Substitutions in a nanobody directed at a Streptomyces NTF2 family protein

A loop glutamate, surrounded by five residues of the starting nanobody's CDR3, is the most distinctive feature of this site on the nuclear transport factor 2 family protein from Streptomyces inhibens. The site also takes in a helical stretch and several hydrophobic strand residues. All structures and outcomes described here come from computation, and none has been measured experimentally.

Target sequence: MAVDIDQFVDRYIAVWNEPDPVARRRRIAEVWAADAVELTPEARYQGLEALEERVTSAHNQLVRDGGHLFRSAGDATAHHGAVSFTTHMIPAAGGAIAWTGRTFATLDEDRRIRYEYQFTVDLTKAPA

Starting nanobody (VHH) sequence: QVQLVESGGGLVQAGGSLRLSCAASRRAFGVLDMAWFRQAPGKEREFVAKINFLGSSTTYGDSVKGRFTISRDNAEYLVYLQMDSLKPEDTAVYYCAADSVLDVPRPGDEYNYWGQGTQVTVSS

The predicted pose of the binder on its target:
């Protein structure tokens, strides 16, 4: 169970860091259900087309052009088909964490995300 | 949720200078594109300046180009608007605005987060 959840989080993070648009689309379909909904503080994205636009926009601005990478904090937990984990955005060249996000998601029967809530959290806080 | 708080407004004589500051929520600052807008009584909101989340790209409205400078201090989570050679027509409420680059950009000059504004009054 713990190994499976760490692999899930690695696949989730890899989507945001993927530079090849064709591979990125494939990874998105492996992580999110076809009718998945992601909720951020600013917007709601429903379905794989909207999620691809969302992921691609963030990747292009933050990773490709912005020189950052997303990395797992190694704190994933799961129960009852829900998963919670923390992601850090860091400069690829090294340096301080530039953004930290907390994800809560529910998974469908195929272990793909059905609903995802994305939170921006304090840079200095880590799960206990 | 992002909070933006402007400061530094006030009364100044024509030809003078002011520096406006915008404090943004620390947790979001590193992913914010930020901008200044202004609105004078009876006029539509006008774009003043913007700066991307890296600080590597700035854009200015035509009416302020060459006189105003936008900058950001990532260590202090602040964005500044340095206003030089002020004119009476610069009198307005100045608003700080921001969008997260994590989300797909909104069309036009619609930003998700806005401050409450700070009054700048330039006397003749």
């Amino acid at each position: 169970m713990a190994v499976d959840i760490d692999q899930f989080v690695d696949r989730y993070i890899a989507v945001w860091n993927e530079p090849d648009p064709v591979a990125r689309r494939r990874r998105i379909a492996e992580v999110w259900a076809a009718d998945a909904v992601e909720l951020t503080p600013e917007a709601r994205y429903q379905g794989l087309e909207a999620l691809e636009e969302r992921v691609t926009s963030a990747h292009n601005q933050l990773v490709r052009d912005g020189g950052h990478l997303f990395r797992s904090a190694g704190d994933a937990t799961a129960h009852h088909g829900a998963v919670s984990f923390t992601t850090h955005m860091i400069p690829a060249a090294g340096g301080a964490i530039a953004w930290t996000g907390r994800t809560f998601a529910t998974l469908d029967e195929d272990r793909r995300i059905r609903y995802e809530y994305q939170f921006t959290v304090d840079l200095t806080k880590a799960p206990a | 949720q992002v909070q933006l708080v402007e400061s530094g407004g006030g009364l100044v004589q024509a030809g003078g200078s002011l520096r406006l500051s915008c404090a943004a929520s620390r947790r979001a600052f590193g992913v914010l594109d930020m901008a200044w807008f202004r609105q004078a009584p009876g006029k539509e909101r006008e774009f003043v300046a913007k700066i991307n989340f890296l600080g590597s790209s700035t854009t200015y409205g035509d009416s302020v180009k060459g006189r105003f400078t936008i900058s950001r201090d990532n260590a202090e989570y602040l964005v500044y608007l340095q206003m030089d050679s002020l004119k009476p027509e610069d009198t307005a409420v100045y608003y700080c605005a921001a969008d997260s680059v994590l989300d797909v950009p909104r069309p036009g000059d619609e930003y998700n987060y806005w401050g409450q504004g700070t009054q700048v009054t330039v006397s003749s």

Numbering is sequential along each chain and follows no antibody scheme. At the start, the binder's CDR3 runs from that glutamate, target E42, past Y45 to the helical residues R54, Q61 and L62. CDR2 also meets target Q61 and L62, while CDR1 covers target M89, W99 and T120 to D122. Each step modifies the best design so far, called the reference, and is compared with it.

Step 1. V104A shortens a CDR3 valine that rests against target Y45, E53 and R54 and makes a backbone hydrogen bond to Y45. The variant comes out far behind in the prediction. Alanine keeps the hydrogen bond but packs only against target E53, while binder D103 loses its packing with T40 and gains a salt bridge to R54. The valine's methyl groups probably provide nonpolar contact that the new ion pair cannot replace.

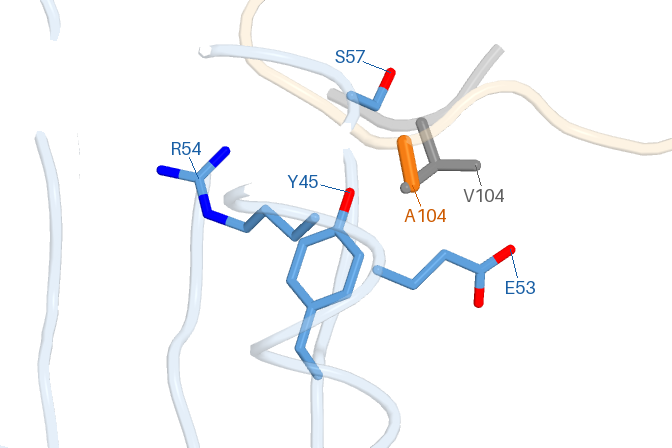
V104A beside target Y45, E53, R54 and S57, with the old side chain in gray, the new one in orange and target residues in blue. These views use one predicted model apiece and draw its polar contacts as dashes; some don't hold up in repeat predictions, and the text doesn't count them.

Step 2. N112Y replaces a CDR3 asparagine that touches target E42 and forms a hydrogen bond with it. The substitution is predicted to be helpful, and the variant becomes the reference. Tyrosine lies against both P41 and E42 of the target and hydrogen-bonds to the P41 backbone, while binder R106 gains a bond to the E42 backbone. The ring likely suits this loop because it can cover the proline and still offer a polar group.

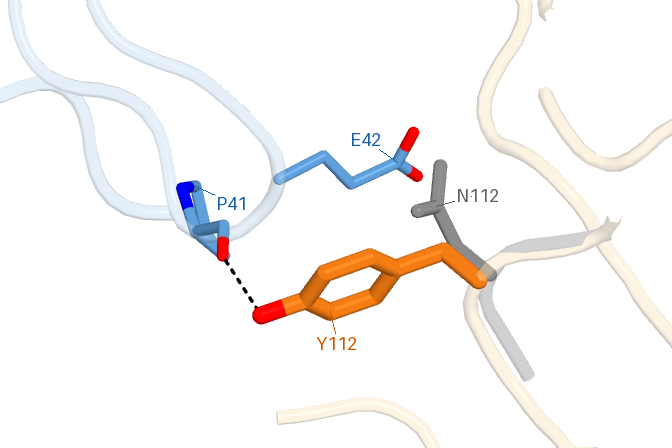
N112Y beside target P41 and E42.

Step 3. S100R puts a long, positive side chain on a CDR3 residue whose backbone hydrogen-bonds to target E42. It is predicted to be very harmful. The variant has no reliable placement on the target, so its contacts are unknown. Although arginine complements the glutamate's charge, there may be too little room for it in this part of the loop.

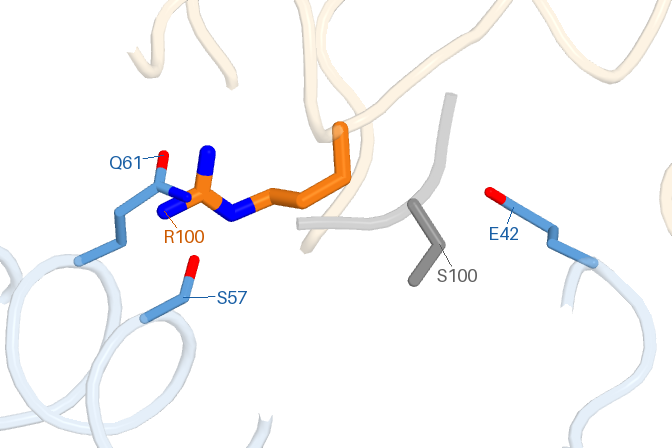
S100R overlaid on the reference pose, with target E42, S57 and Q61.

Step 4. R27E and G30L in CDR1 are combined with F53E in CDR2. Binder R27 lies along target T120, V121 and D122, forming a salt bridge with the last; G30 grazes target M89 and A98; and F53 rests on target Q61 and L62. The combination comes out ahead in the prediction and is carried forward with N112Y as the reference. Binder L30 now packs against A98, and binder E53 retains the phenylalanine's partners while adding a hydrogen bond to Q61. E27 keeps its packing but faces a like charge at D122. Elsewhere, binder D33 gains a hydrogen bond to target Q61, V31 reaches L62 and L102 reaches F70. The added packing and polar pairing plausibly outweigh the lost salt bridge, though no single substitution can be credited.

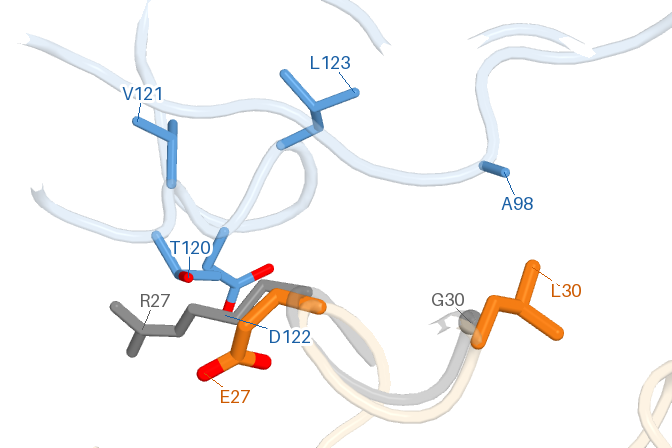
R27E and G30L with target A98, T120, V121, D122 and L123.

Step 5. D103E lengthens a CDR3 aspartate that hydrogen-bonds to target T40 and Y45 and sits against both, as well as against the like-charged E42. This variant comes out behind in the prediction. Glutamate preserves both hydrogen bonds but no longer packs against Y45, and binder L102 loses touch with target F70. The extra methylene seems to disturb the close fit of the loop.

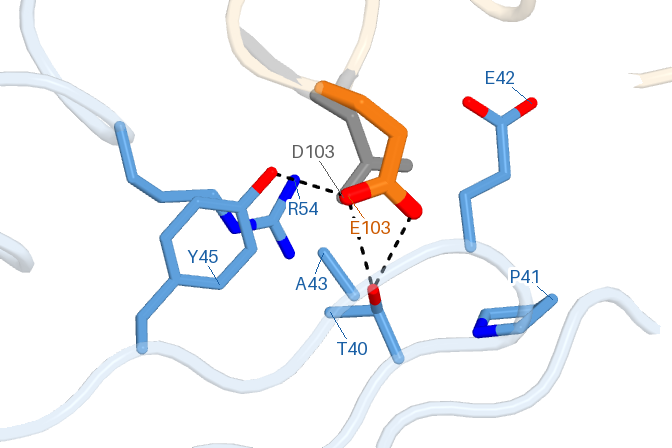
D103E among target T40, P41, E42, A43, Y45 and R54.

Step 6. Y113G removes the side chain of a CDR3 tyrosine that leans on target E42. The change is predicted to be strongly harmful, and no dependable model of the complex emerges. Loss of the ring's contact, together with the flexibility of glycine, may leave the base of CDR3 poorly supported.

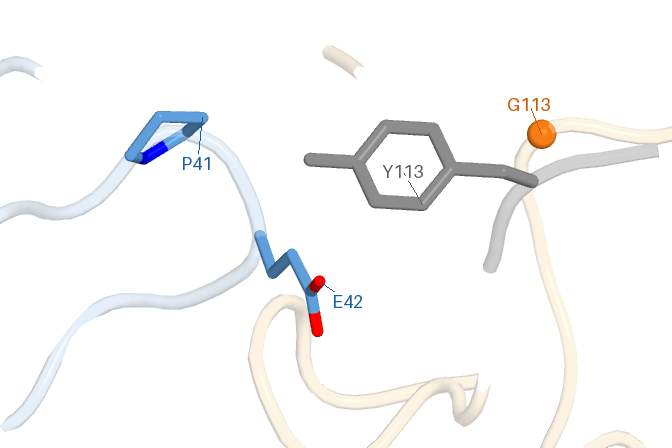
Y113G overlaid on the reference pose, with target P41 and E42.

Step 7. V101L enlarges a CDR3 valine seated against the target's helical Q61 and L62. The prediction puts the variant far behind, with its position on the target uncertain. Leucine is also hydrophobic, so its greater length and different branching are the likely problem in what may be a tight space.

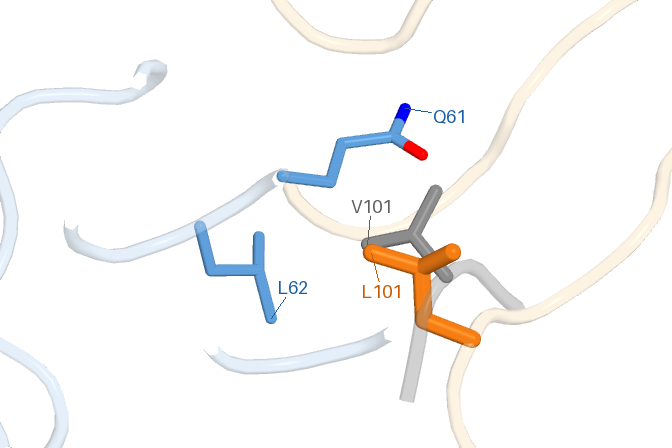
V101L overlaid on the reference pose, with target Q61 and L62.

Step 8. R106N exchanges the CDR3 arginine that hydrogen-bonds to the backbone of target E42 for a shorter, neutral residue. It is predicted to be very harmful, and the binder finds no convincing placement. Asparagine probably cannot reach as far, and the substitution also removes a positive charge from a loop that brings binder D99 and D103 close to the target glutamate.

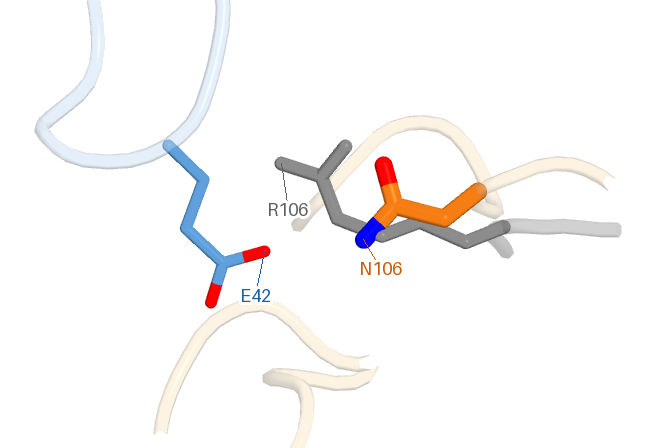
R106N overlaid on the reference pose, with target E42.

Step 9. Y113F takes only the hydroxyl from the CDR3 tyrosine lying against target E42. The variant comes out behind in the prediction, though by less than the glycine variant. Phenylalanine still contacts E42, and binder D103 gains a salt bridge to target R54, so the contacts do not explain the decline. Taken with step 6, the result suggests that both ring and hydroxyl contribute.

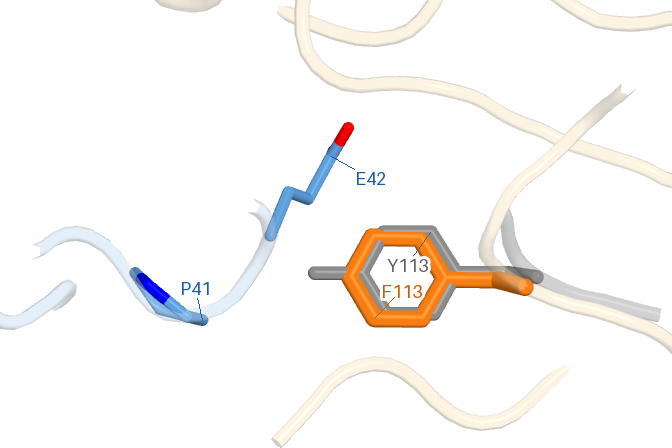
Y113F beside target P41 and E42.

Step 10. L54F introduces an aromatic ring in place of a CDR2 leucine that touches target G66. This substitution is predicted to be strongly harmful. Phenylalanine contacts both G66 and H68 of the target, but binder V31 and E53 lose their packing with target L62, and binder D33 loses its hydrogen bond to Q61. The bulkier residue appears to gain its extra contact by unseating the binder from the helix.

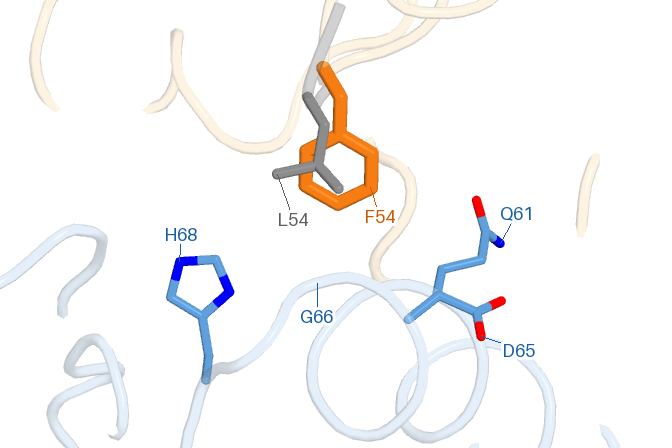
L54F with target Q61, D65, G66 and H68.

Step 11. D99S, L102Y and R106Y alter CDR3 together. Binder D99 sits near the like charge of target E42, and R106 bonds to that residue's backbone. L102 nestles against target L62, F70 and W99, with a backbone hydrogen bond to R54. The variant falls far behind in the prediction and yields no trustworthy pose. Tyrosine may crowd the hydrophobic patch, and step 8 suggests that losing R106 is costly by itself, but the three effects cannot be separated.

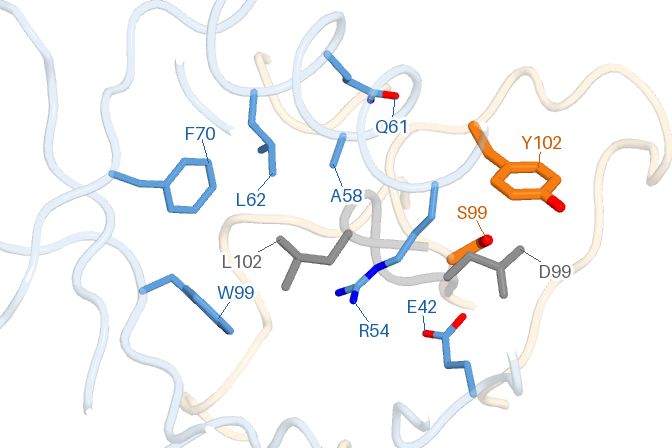
L102Y and D99S overlaid on the reference pose, with target E42, R54, A58, Q61, L62, F70 and W99.

Step 12. D33M in CDR1 accompanies V101G and Y112E in CDR3. In the reference, D33 hydrogen-bonds to target Q61, V101 contacts Q61 and L62, and Y112 bonds to the target P41 backbone while resting on E42. Together they are predicted to be very harmful, leaving the complex ill defined. A lost polar partner, reduced packing on the helix and a new negative charge beside E42 could each contribute.

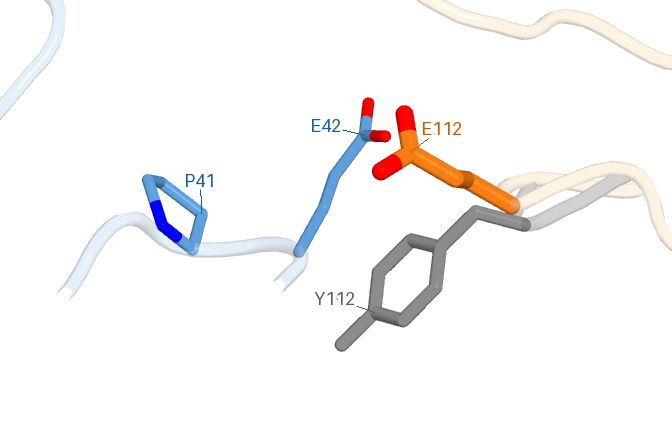
Y112E overlaid on the reference pose, with target P41 and E42.

Step 13. E27N in CDR1 is joined by P105N and Y112K in CDR3. Binder E27 lies along target T120 to D122, P105 just brushes target S57, and Y112 engages target P41 and E42. This set comes out far behind in the prediction, and no contacts can be assigned reliably. Removing the tyrosine favored in step 2 is one plausible cause, and losing the proline's restraint on the loop is another.

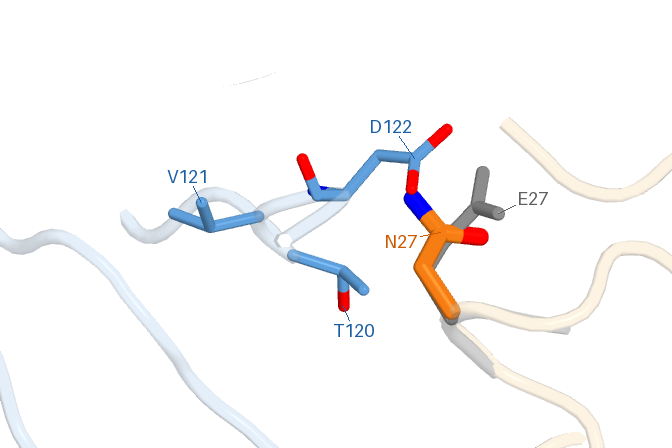
E27N overlaid on the reference pose, with target T120, V121 and D122.

Step 14. D33L replaces the CDR1 aspartate that hydrogen-bonds to target Q61 with a nonpolar residue of similar shape. It is predicted to be harmful. Leucine makes no lasting target contact, and binder E53 also loses its hydrogen bond and packing with Q61. A new salt bridge from binder D103 to target R54 and a hydrogen bond from Y113 to target E42 do not compensate. The aspartate probably helps organize the polar contacts around Q61.

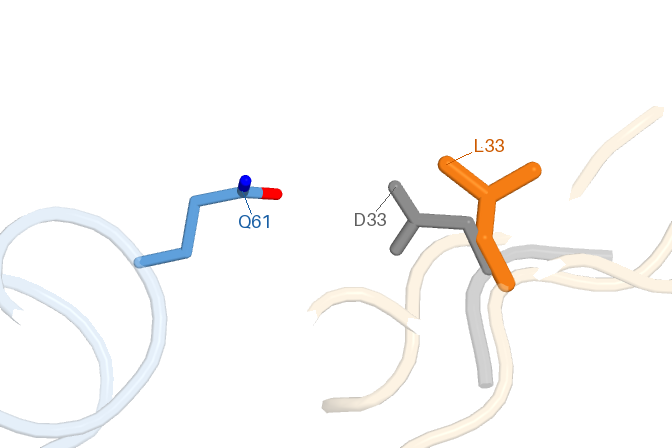
D33L near target Q61.

Step 15. D33E, N52D and P105G change one residue in each CDR. Binder D33 hydrogen-bonds to target Q61, whereas N52 and P105 have only marginal contact with target Q61 and S57, respectively. The variant comes out behind in the prediction. None of the new residues touches the target consistently, and binder E53 loses its hold on both Q61 and L62. The resemblance to step 14 suggests that charge alone is insufficient at position 33, although the other two substitutions may share responsibility.

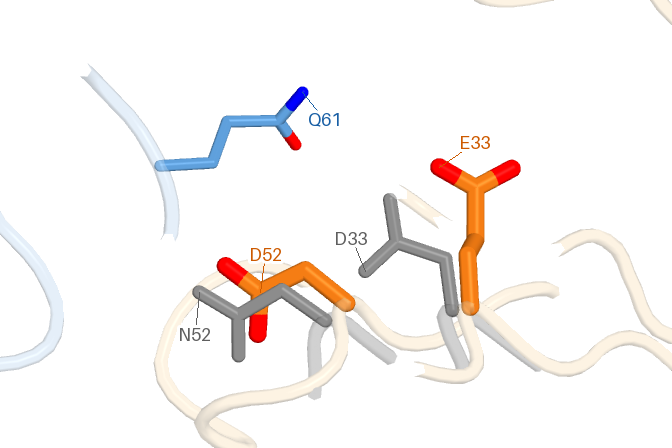
D33E and N52D near target Q61.

Step 16. V101I adds one carbon to the CDR3 valine against target Q61 and L62 while preserving its beta branching. The change is predicted to be strongly harmful. Isoleucine keeps both contacts, but binder D33 and E53 lose their hydrogen bonds to Q61, and the latter also stops packing against it. As with leucine in step 7, a slightly larger side chain seems to be more than this space accommodates.

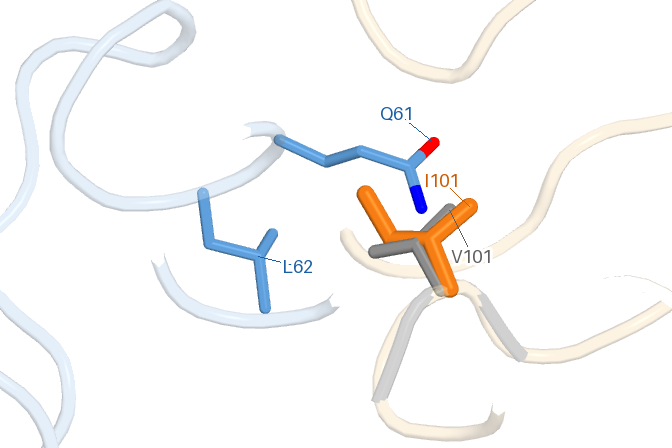
V101I beside target Q61 and L62.

Step 17. D33Y in CDR1 is combined with L102P and Y113N in CDR3. D33 bonds to target Q61, and Y113 rests on target E42. L102 contacts target L62, F70 and W99 and bonds through its backbone to R54. The prediction places the variant far behind, without a well-defined pose. Other substitutions at positions 33 and 113 are unfavorable singly, and proline may both distort CDR3 and leave the hydrophobic patch underfilled, so several causes are possible.

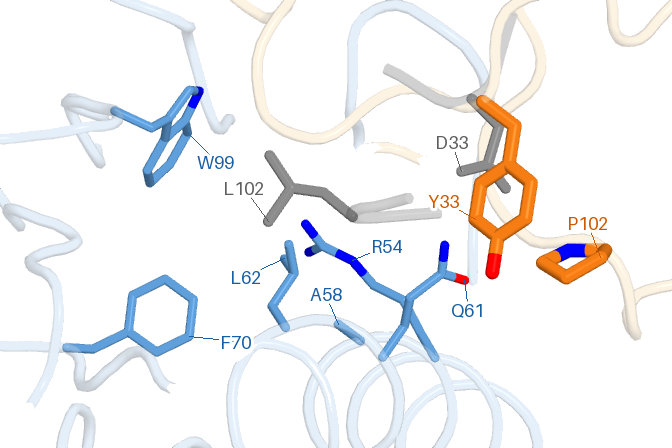
L102P and D33Y overlaid on the reference pose, with target R54, A58, Q61, L62, F70 and W99.

Step 18. D99T, V101D and D103G all fall in CDR3, where D99 neighbors target E42, V101 sits against target Q61 and L62, and D103 hydrogen-bonds to target T40 and Y45. The combination is predicted to be very harmful, and the binder cannot be placed with confidence. A charge against L62 and the loss of the D103 side chain likely outweigh any relief of repulsion near E42, though the individual effects are unresolved.

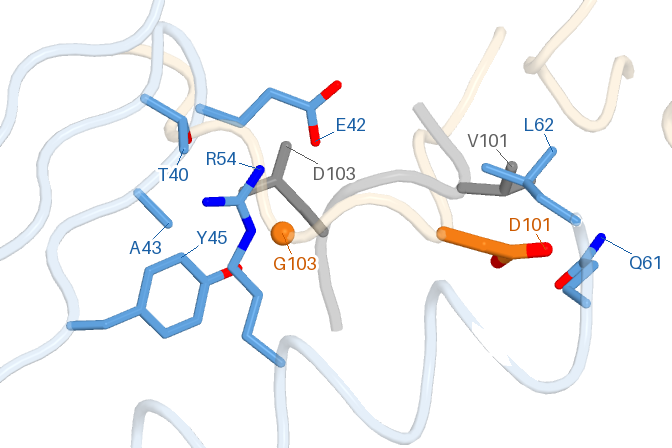
D103G and V101D overlaid on the reference pose, with target T40, E42, A43, Y45, R54, Q61 and L62.

The best design overall is the reference established in step 4, carrying R27E, G30L, F53E and N112Y. It comes out far ahead of the starting nanobody in the prediction, and its interface is modelled with confidence.

Final sequence: QVQLVESGGGLVQAGGSLRLSCAASREAFLVLDMAWFRQAPGKEREFVAKINELGSSTTYGDSVKGRFTISRDNAEYLVYLQMDSLKPEDTAVYYCAADSVLDVPRPGDEYYYWGQGTQVTVSS

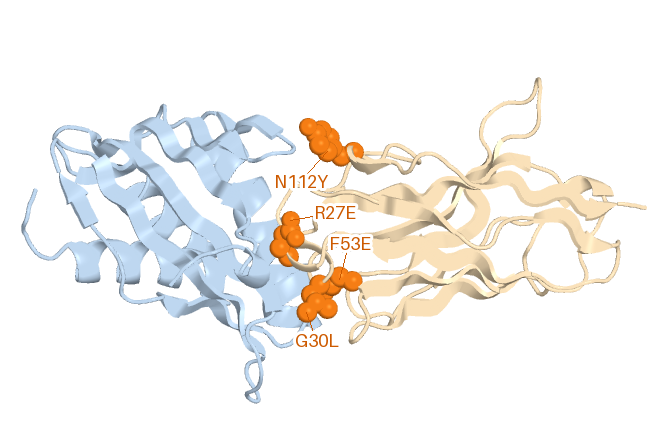
The final complex, with the target in pale blue, the binder in pale orange and side chains that differ from the start as orange spheres.

Against this target, the predictions favor a closely fitted CDR3 core. Binder position 101 calls for valine against target Q61 and L62, position 103 for a short carboxylate bonding to T40 and Y45, and position 104 for enough nonpolar bulk to cover Y45 and R54. Binder L102 occupies the patch formed by target L62, F70 and W99, although it is only varied in combination. Around target P41 and E42, the favored binder residues are a small serine at 100, a long, positive hydrogen-bond donor at 106, and tyrosines at 112 and 113.

Outside CDR3, the predictions favor polar partners for target Q61, notably binder D33, and leucine over phenylalanine at binder position 54. Binder E27, L30 and E53 are supported only as a group. The changes to avoid are added bulk at 54, 100, 101 or 103, trimmed side chains at 104, 106 or 113, and those that break the hydrogen bonds to target Q61. Charge pairing alone is a poor guide: the best design tolerates like charges near target E42 and D122, while every variant that gains a salt bridge to target R54 comes out behind in the prediction.